Interviewer: The target is YlbF, a regulator of sporulation, biofilm development and competence, from Thermolongibacillus altinsuensis; the chain shown may be one domain of it.
Target sequence: MSMTVLEAAKHLEEAIRHSQPFAQLRQAYAEIQRDSAARQMFEHFRSMQQEIQTKQMNGFEVTEREIEALQRAMASIEANGKLGKLIQAEQRLNELFAQVTNAMFRPIEDLYAGRS
Starting binder, a 67-residue miniprotein: SKKKKKRKKLKKLIELTLRVTPFFGDSPAPRFSARQKLSDLARKLLEDDPEAQREAERILQFFFIFR

In silico complex, binder last:
């Protein structure tokens, strides 16, 4: 018996929820929630990003000093063991979602390429 | 110099990324889609510099984190 598209989507949601990258994300997030220094480091990056974006929306140019500060904050985050795990889990999910997206649109690509 | 030209391209990508990110809100799906498009752009813009491509992907990773 063939599955409907929406039934398949429900199975996909469950598979993502039980996937290794999602388990890694859940664990990394829980560890960060218990580490105020890690939380503060991430919030500092977020705050800096938002401040620069607000200036840009108001017509001000982003300075090289501001870009360098963002990059320094990124390096500090990567060097933090717990935040580094979060970044890695997010990347693995991104890669998984790219594969899912490619599969979703392959029938259209095949149709217009004359493969079905 | 080539090094300065490539630094300017990376800076322009960062500025573009910062400018467009607020329009996608907090929803993961639009942010994922935007990241994919910016990644394609970065690959083309920096095609002859694998180091710069890796830095561009790192920047996109941070700016489009789901959290």
């Amino acid at each position: 018996m063939s599955m409907t598209v929406l039934e398949a989507a429900k199975h996909l949601e469950e598979a993502i929820r039980h996937s290794q990258p999602f388990a890694q994300l859940r664990q990394a997030y829980a560890e960060i929630q218990r580490d105020s220094a890690a939380r503060q480091m991430f919030e500092h990056f977020r705050s800096m990003q938002q401040e620069i974006q607000t200036k840009q929306m108001n017509g001000f140019e982003v300075t090289e000093r501001e870009i360098e500060a963002l990059q320094r904050a990124m390096a500090s985050i990567e060097a933090n063991g717990k935040l580094g795990k979060l970044i890695q889990a997010e990347q693995r999910l991104n890669e998984l979602f790219a594969q899912v997206t490619n599969a979703m649109f392959r029938p259209i690509e095949d149709l217009y390429a004359g493969r079905s | 110099s080539k090094k300065k030209k490539k630094r300017k391209k990376l800076k322009k990508l960062i500025e573009l990324t910062l400018r467009v990110t607020p329009f996608f809100g907090d929803s993961p799906a639009p942010r994922f889609s935007a990241r994919q498009k910016l990644s394609d752009l970065a690959r083309k813009l920096l095609e002859d510099d694998p180091e710069a491509q890796r830095e561009a992907e790192r920047i996109l990773q941070f700016f489009f984190i789901f959290r």
Structures and binding effects alike are computed here, with a model's own judgement of the interface standing in for any measurement.

Interviewer: The first trial changes the binder's C-terminal end: Phe62 to Leu in helix 3, with Phe66 to Leu and Arg67 to Thr in the loop after it. True or false: this variant binds the target less tightly than the parent sequence does.

Designer: True, it is predicted to bind less tightly, so the parent sequence stays. Phe62 starts out against the target's Phe45, Met74, Ile77, Glu78 and Ile87, and Leu62 loses Phe45. Leu66 keeps its backbone hydrogen bond to the target's Glu90 but no longer reaches Phe97. Arg67 gives up a salt bridge with the target's Glu43 and its contact with Phe42, leaving Thr67 only Tyr29. All three side chains shrink, which probably thins the contact, but the trial can't say which mutation matters most.

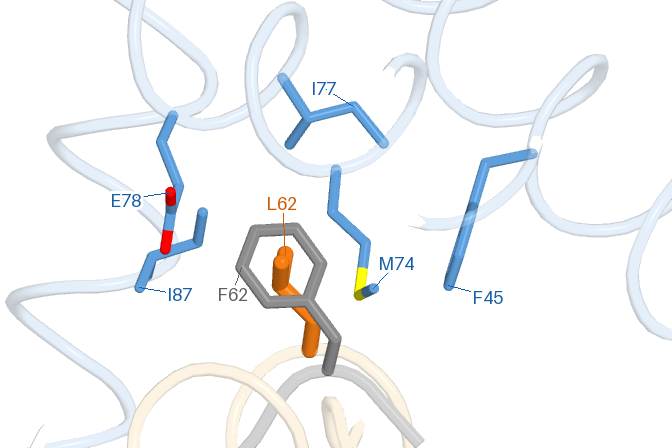
Phe62 to Leu, with the target's Phe45, Met74, Ile77, Glu78 and Ile87; old side chain gray, new one orange, target residues blue. In every panel, a dashed line is a polar contact in that particular model; the description keeps to bonds found in a majority of the models.

Interviewer: Next come Lys11 to Tyr in helix 1, Gln61 to Lys in helix 3 and Ile65 to Tyr in the C-terminal loop. Does the variant retain, exceed or fall short of the parent sequence's binding?

Designer: It falls far short, by prediction, and isn't carried forward. In the parent sequence, Lys11 lies along the target's Glu64 and Ile67, Gln61 uses its side chain to hydrogen-bond the backbone of Ile87, and Ile65 nestles among Phe42, Ile87 and Glu90. The model can't place the mutated binder reliably, so there are no new contacts to compare. Nor can the blame be divided among the mutations.

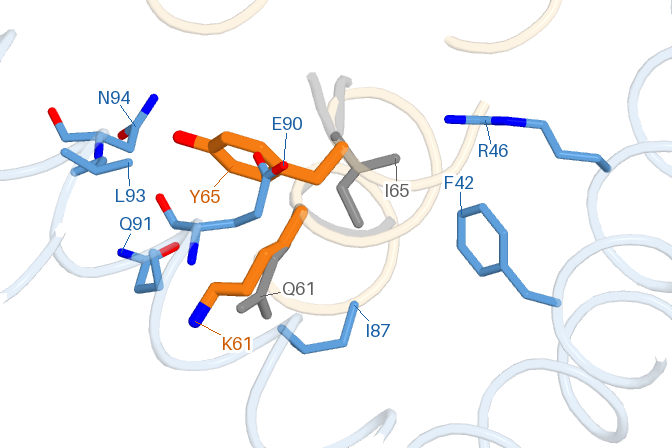
Ile65 to Tyr and Gln61 to Lys, laid onto the earlier design's pose, near the target's Phe42, Arg46, Ile87, Glu90, Gln91, Leu93 and Asn94.

Interviewer: The third trial makes one mutation, Arg67 to Ser, at the binder's last residue. If we make it, do we lose affinity?

Designer: No, predicted affinity is about the same, and the parent sequence stays. Arg67 touches the target's Tyr29 and Phe42, pairs with Glu43 and hydrogen-bonds Arg46 through its backbone. Ser67 keeps only a faint contact with Arg46. Elsewhere, the binder's Lys11 gains a salt bridge with the target's Glu61 and a hydrogen bond to the backbone of Val62. Those gains may offset what the short Ser gives up.

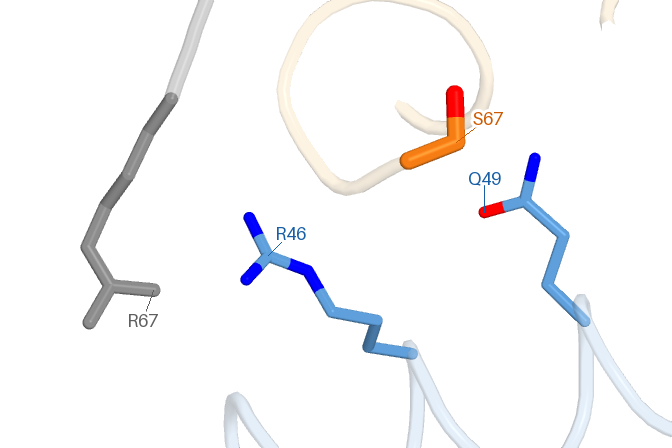
Arg67 to Ser, with the old binder laid onto the new pose, near the target's Arg46 and Gln49.

Interviewer: Now Gln61 to Thr, in helix 3. True or false: it binds less tightly than the parent sequence.

Designer: False; tighter binding is predicted, and Thr61 is carried forward. Gln61 hydrogen-bonds the backbone of the target's Ile87 and rests against that residue. Thr61 drops the hydrogen bond but touches Ile87, Glu90 and Gln91. A compact side chain, part methyl and part hydroxyl, plausibly suits this mixed greasy and polar patch. The binder's Lys11 also picks up a salt bridge with the target's Glu68.

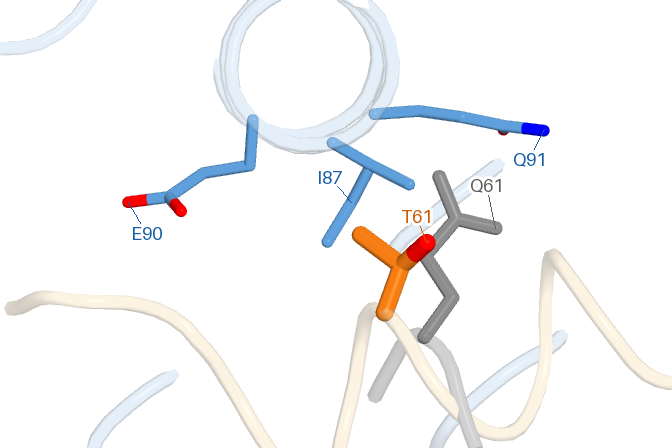
Gln61 to Thr, with the target's Ile87, Glu90 and Gln91.

Interviewer: With Thr61 in place, the next trial is Arg67 to Gln, back at the C-terminal residue. Does it retain, exceed or fall short of the parent sequence's binding?

Designer: It retains it, as far as the model can tell, and the parent sequence stays. In the current pose, Arg67's one notable feature is its positive charge close to the target's Arg46, an unfavorable pairing. Gln67 removes that charge and rests on the target's Tyr29 instead. Losing the repulsion probably helps only a little, since the new contact is small too.

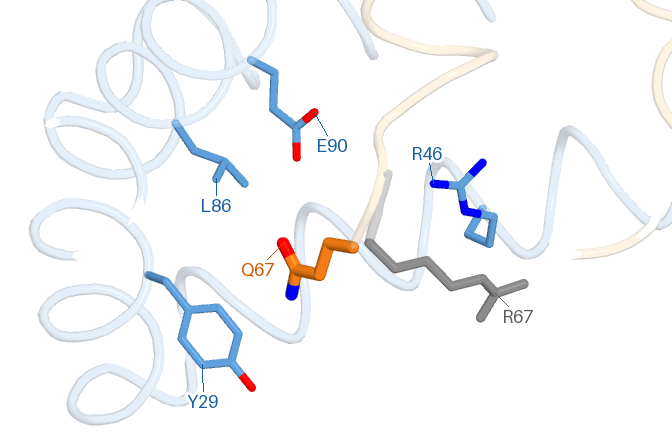
Arg67 to Gln, with the target's Tyr29, Arg46, Leu86 and Glu90.

Interviewer: Phe62 to Leu now comes alone, in helix 3. If we make it, do we lose affinity?

Designer: No, affinity is expected to hold about level, though the mutation isn't adopted. Phe62 sits against the target's Phe45, Met74, Ile77, Glu78 and Ile87, and Leu62 keeps all of these except Glu78. Leu is smaller but just as greasy, which likely lets it stay in this mostly hydrophobic pocket.

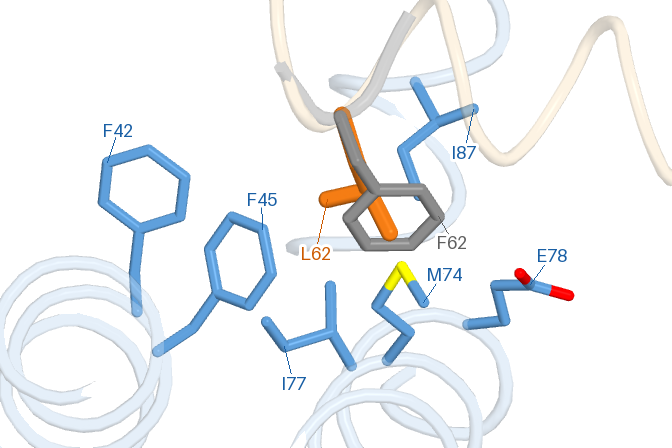
Phe62 to Leu on its own, with the target's Phe42, Phe45, Met74, Ile77, Glu78 and Ile87.

Interviewer: Then Arg7 to Lys, near the start of helix 1. True or false: the variant binds less tightly than the parent sequence.

Designer: False; binding is predicted to be roughly equal, and the parent sequence is kept. Neither Arg7 nor Lys7 holds a steady contact with the target. Both are long and positively charged, so the swap presumably changes little.

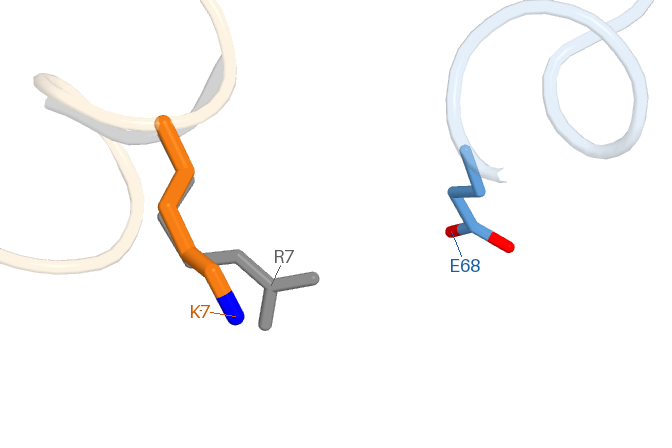
Arg7 to Lys, with the target's Glu68.

Interviewer: Ile65 to Val follows, in the C-terminal loop. Retains, exceeds or falls short?

Designer: Retains, by prediction, with no change to the parent sequence. Ile65 touches the target's Phe42, Ile87 and Glu90. Val65 lets go of Ile87 and keeps the other contacts. The two side chains differ by a single carbon and are both greasy and branched, so a near tie is reasonable.

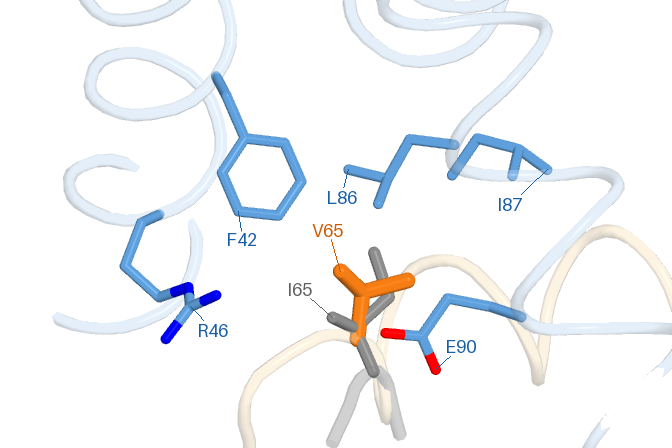
Ile65 to Val, with the target's Phe42, Arg46, Leu86, Ile87 and Glu90.

Interviewer: What about Leu18 to Ile, in the middle of helix 1? Do we lose affinity?

Designer: Yes, predicted affinity falls, and Leu18 stays. It reaches the target's Ile52, Gln53 and Leu70, and its backbone hydrogen-bonds Gln53. Ile18 keeps Ile52 and Gln53 and adds Gln56, but loses Leu70 and the backbone hydrogen bond. The binder's Lys11 also drops its salt bridges with the target's Glu64 and Glu68. Trading greasy Leu70 for polar Gln56 is probably a poor exchange for a hydrophobic side chain.

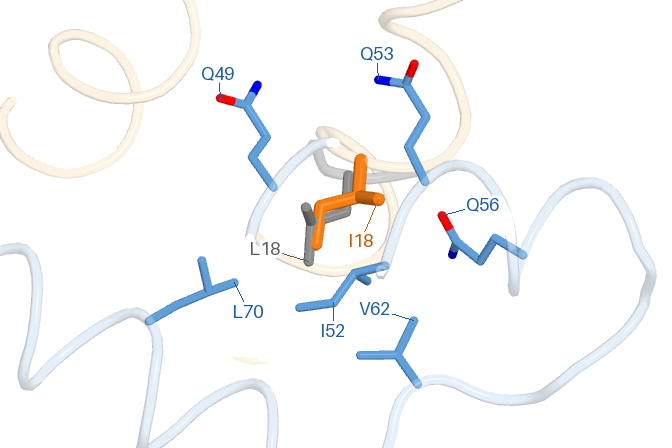
Leu18 to Ile, with the target's Gln49, Ile52, Gln53, Gln56, Val62 and Leu70.

Interviewer: Next is Phe24 to Val, toward the end of helix 1. True or false: it binds less tightly than the parent sequence.

Designer: False; it is predicted to bind more tightly, and Val24 is carried forward. Neither side chain holds a steady contact with the target, so any benefit must be indirect. The binder's Leu18 gains the target's Val62, and its Phe32 gains Thr101. These are small shifts, and the contacts don't really explain the improvement.

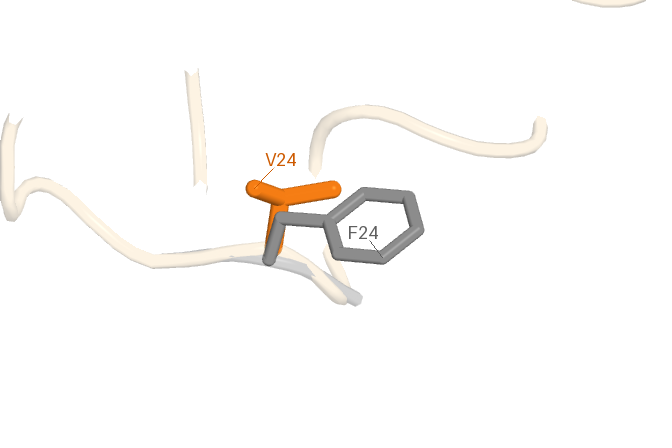
Phe24 to Val, at a position with no target residue close enough to be drawn.

Interviewer: Three mutations now: Lys11 to Ile and Ile14 to Val in helix 1, and Ile59 to Leu in helix 3. How does the variant compare with the parent sequence?

Designer: It retains the binding, at about the same predicted level, and isn't adopted. Lys11 lies against the target's Glu64 and Ile67 and forms salt bridges with Glu64 and Glu68. Ile11 has no charge to offer, and touches Val62 and Glu64. Val14 keeps the target's Ile67 but loses Gln71, while Leu59 stays on Met74 as Ile59 does. The binder's Arg7 now pairs with the target's Glu68. That may recover some lost charge pairing, but the trial can't separate the three effects.

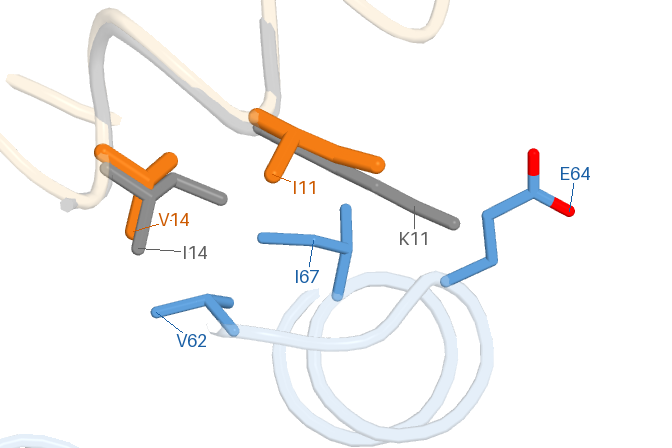
Lys11 to Ile and Ile14 to Val, with the old binder laid onto the new pose, near the target's Val62, Glu64 and Ile67.

Interviewer: Take Lys11 to Ile by itself. Do we lose affinity?

Designer: Yes, a loss is predicted, and Lys11 stays. Ile11 still touches the target's Glu64 and Ile67, but the salt bridges with Glu64 and Glu68 are gone. A greasy side chain can't answer those acids, which likely costs binding. Arg7 again pairs with Glu68, so that rescue isn't enough here. The binder's Leu18 also loses Val62 and Leu70, and its Ile59 loses Met74. Why the triple mutant fares better than this single one remains unclear.

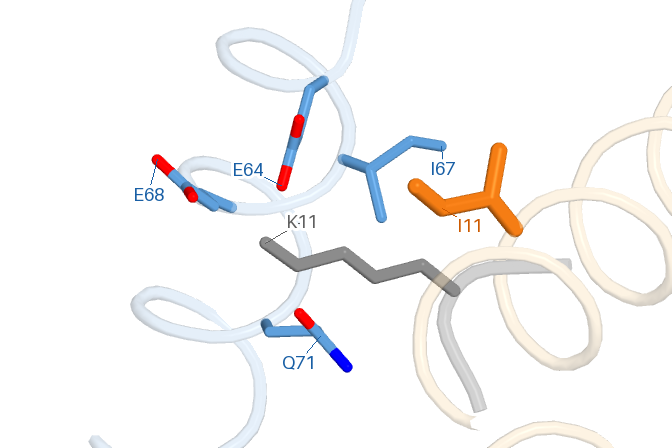
Lys11 to Ile alone, with the target's Glu64, Ile67, Glu68 and Gln71.

Interviewer: Another combination: Lys11 to Arg in helix 1, Arg35 to Asp in helix 2 and Phe66 to Ile in the C-terminal loop. True or false: it binds less tightly than the parent sequence.

Designer: True, and by a wide margin in the prediction, so nothing is carried forward. Before the change, Lys11 pairs with the target's Glu64 and Glu68, Arg35 rests on Asn94, and Phe66 covers Glu90, Leu93 and Phe97 while its backbone hydrogen-bonds Glu90. The model finds no dependable placement for the variant. The contacts therefore can't show which mutation does the harm.

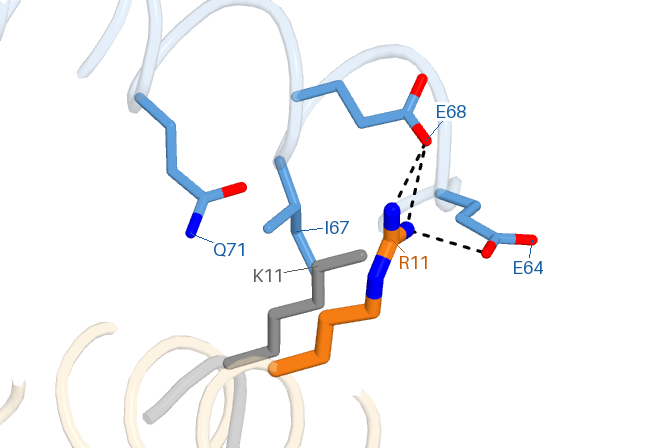
Lys11 to Arg, with the target's Glu64, Ile67, Glu68 and Gln71.

Interviewer: Ile14 to Val is tried alone next, in helix 1. Does it retain, exceed or fall short of the parent sequence's binding?

Designer: It falls short, by prediction, and Ile14 stays. Ile14 sits firmly against the target's Ile67 and Gln71. Val14 makes only slight contact with Ile67 and Leu70, perhaps because it is a carbon shorter. The binder's Lys11 loses its salt bridges with Glu64 and Glu68 as well, so the damage isn't confined to one residue.

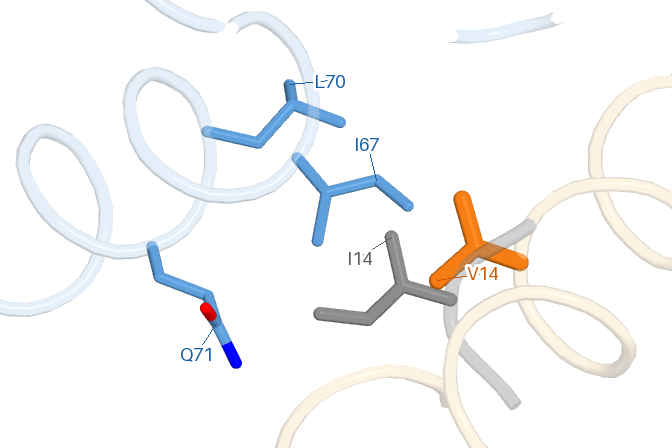
Ile14 to Val alone, with the target's Ile67, Leu70 and Gln71.

Interviewer: Now Leu18 to His, back in the middle of helix 1. If we make it, do we lose affinity?

Designer: Yes, affinity is predicted to fall, and Leu18 remains. Leu18 covers the target's Ile52, Gln53, Val62 and Leu70. His18 keeps Ile52, Gln53 and the backbone hydrogen bond to Gln53, and adds Gln49, but it loses Val62 and Leu70. A polar ring is likely a poor substitute for Leu beside those greasy residues. Lys11 also swaps its pairing with Glu64 and Glu68 for one with the target's Glu61.

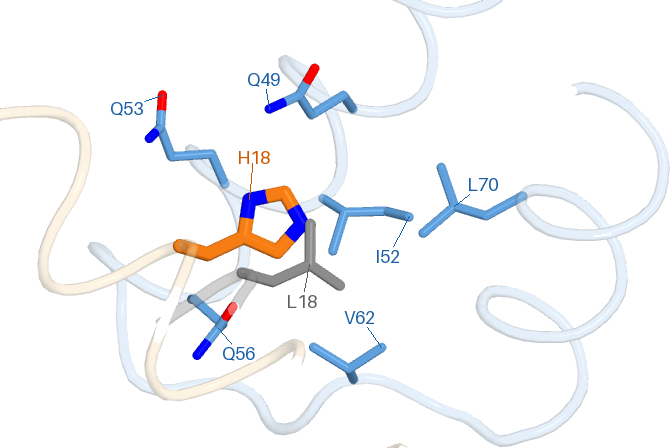
Leu18 to His, with the target's Gln49, Ile52, Gln53, Gln56, Val62 and Leu70.

Interviewer: Phe64 to Tyr comes next, near the end of helix 3. True or false: it binds less tightly than the parent sequence.

Designer: True, and far less tightly, according to the model; Phe64 stays. Phe64 only grazes the target's Glu90, and Tyr64 has no steady contact at all. So small a local change can't account for so large a drop. The binder's Leu18 loses the target's Ile52, Val62 and Leu70, which suggests an indirect effect, but the contacts don't show how it arises.

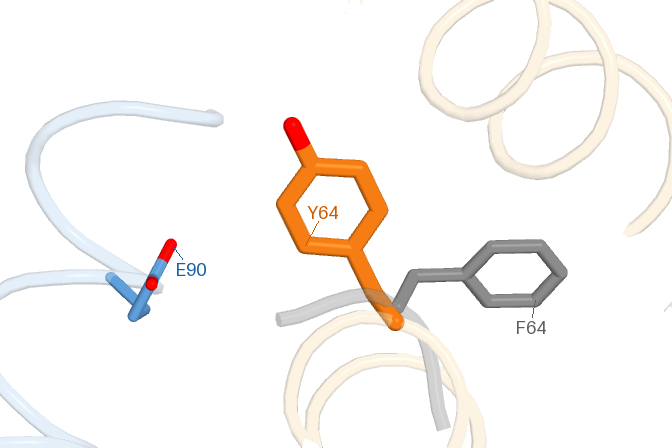
Phe64 to Tyr, with the target's Glu90.

Interviewer: The next trial combines Lys3 to Glu and Glu15 to Asp in helix 1 with Arg67 to Phe at the C-terminus. Retains, exceeds or falls short?

Designer: Exceeds, by prediction, and all three mutations are carried forward. Position 3 has no steady target contact before or after. Glu15 only brushes the target's Gln56 and Ile67, whereas Asp15 hydrogen-bonds Gln56. Arg67 pairs with Glu43 but sits close to the like-charged Arg46. Phe67 instead covers the target's Tyr29, Ile32, Phe42 and Leu86, and its backbone hydrogen-bonds Arg46 and Glu90. A large aromatic ring plausibly suits that greasy group, though no variant isolates its share of the gain.

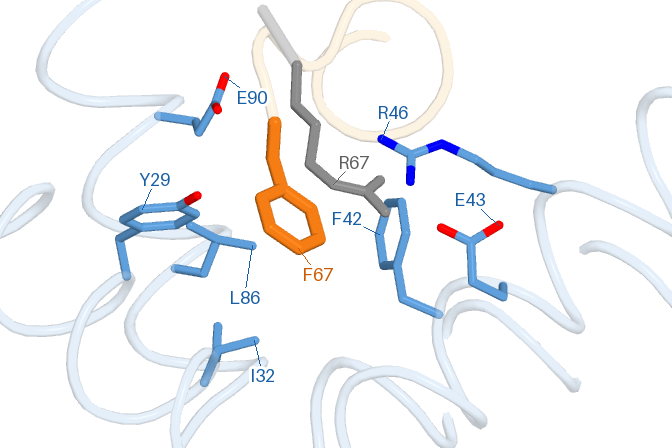
Arg67 to Phe, with the target's Tyr29, Ile32, Phe42, Glu43, Arg46, Leu86 and Glu90.

Interviewer: From that new parent sequence, the trial is Thr21 to Arg late in helix 1, with Ile65 to Val and Phe67 to Ser in the C-terminal loop. Do we lose affinity?

Designer: Yes, a large loss is predicted, and the parent sequence stands. Thr21 hydrogen-bonds the target's Gln53, while Arg21 makes only loose contact with Gln49 and Gln53. Val65 exchanges Phe42 for Leu86 and keeps Glu90. Ser67 loses the whole greasy group around Phe67, along with the backbone hydrogen bonds, and merely skims Arg46 and Gln49. Removing that large ring probably hurts, but Arg21 may contribute too.

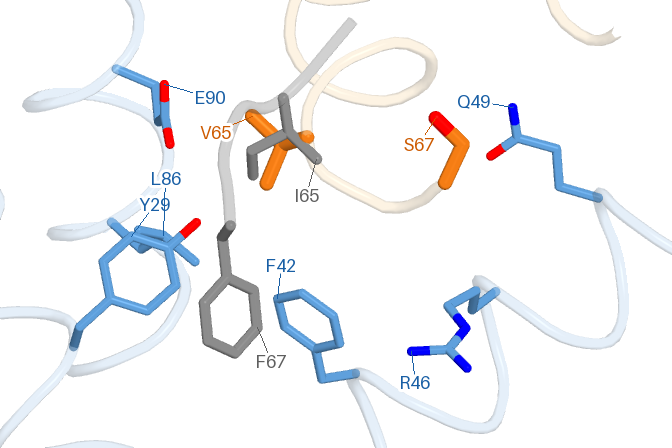
Phe67 to Ser and Ile65 to Val, with the old binder laid onto the new pose, near the target's Tyr29, Phe42, Arg46, Gln49, Leu86 and Glu90.

Interviewer: That is the last trial. Which design stands as the overall best?

Designer: The one carrying Glu3, Asp15, Val24, Thr61 and Phe67, predicted to bind far better than the starting design.
Final binder sequence: SKEKKKRKKLKKLIDLTLRVTPFVGDSPAPRFSARQKLSDLARKLLEDDPEAQREAERILTFFFIFF

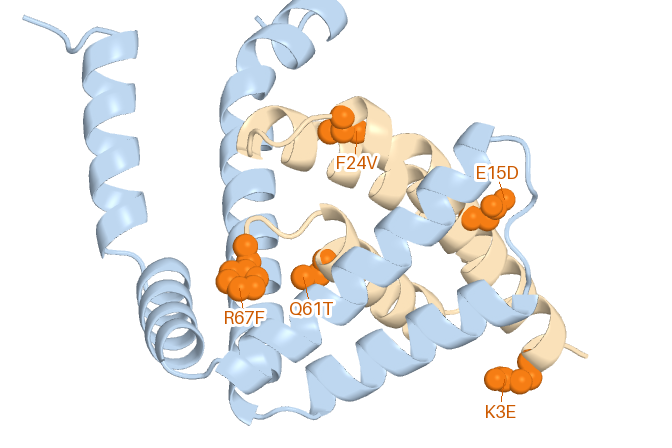
The whole final complex, target pale blue and binder pale orange, with the side chains that differ from the start as orange spheres.

Interviewer: So what does this target want from a binder?

Designer: The predictions favor a greasy core with charge at its edge. In helix 1, position 18 wants Leu against the target's Ile52, Val62 and Leu70; Ile and His both do worse. Position 14 favors Ile over Val when changed alone. Position 11 favors Lys, facing Glu64 and Glu68, over Ile, although the triple mutant that lacks this Lys holds level.

In helix 3, position 61 favors a compact Thr over Gln. Position 62 needs a greasy side chain, and Phe and Leu serve about equally. Phe64 is best left alone, even though it hardly meets the target.

In the C-terminal loop, position 65 takes Ile or Val. Position 66 probably wants its Phe, since Leu and Ile appear only in losing combinations. At position 67, Ser and Gln merely match Arg, while Phe arrives with a gain and leaves with a large loss. That points to an aromatic residue, but other mutations change alongside it each time.

What to avoid is polarity or lost bulk against the greasy patches, and positive charge crowding the target's Arg46. Val24 is a reminder that a residue away from the interface can matter too, for reasons the contacts don't reveal.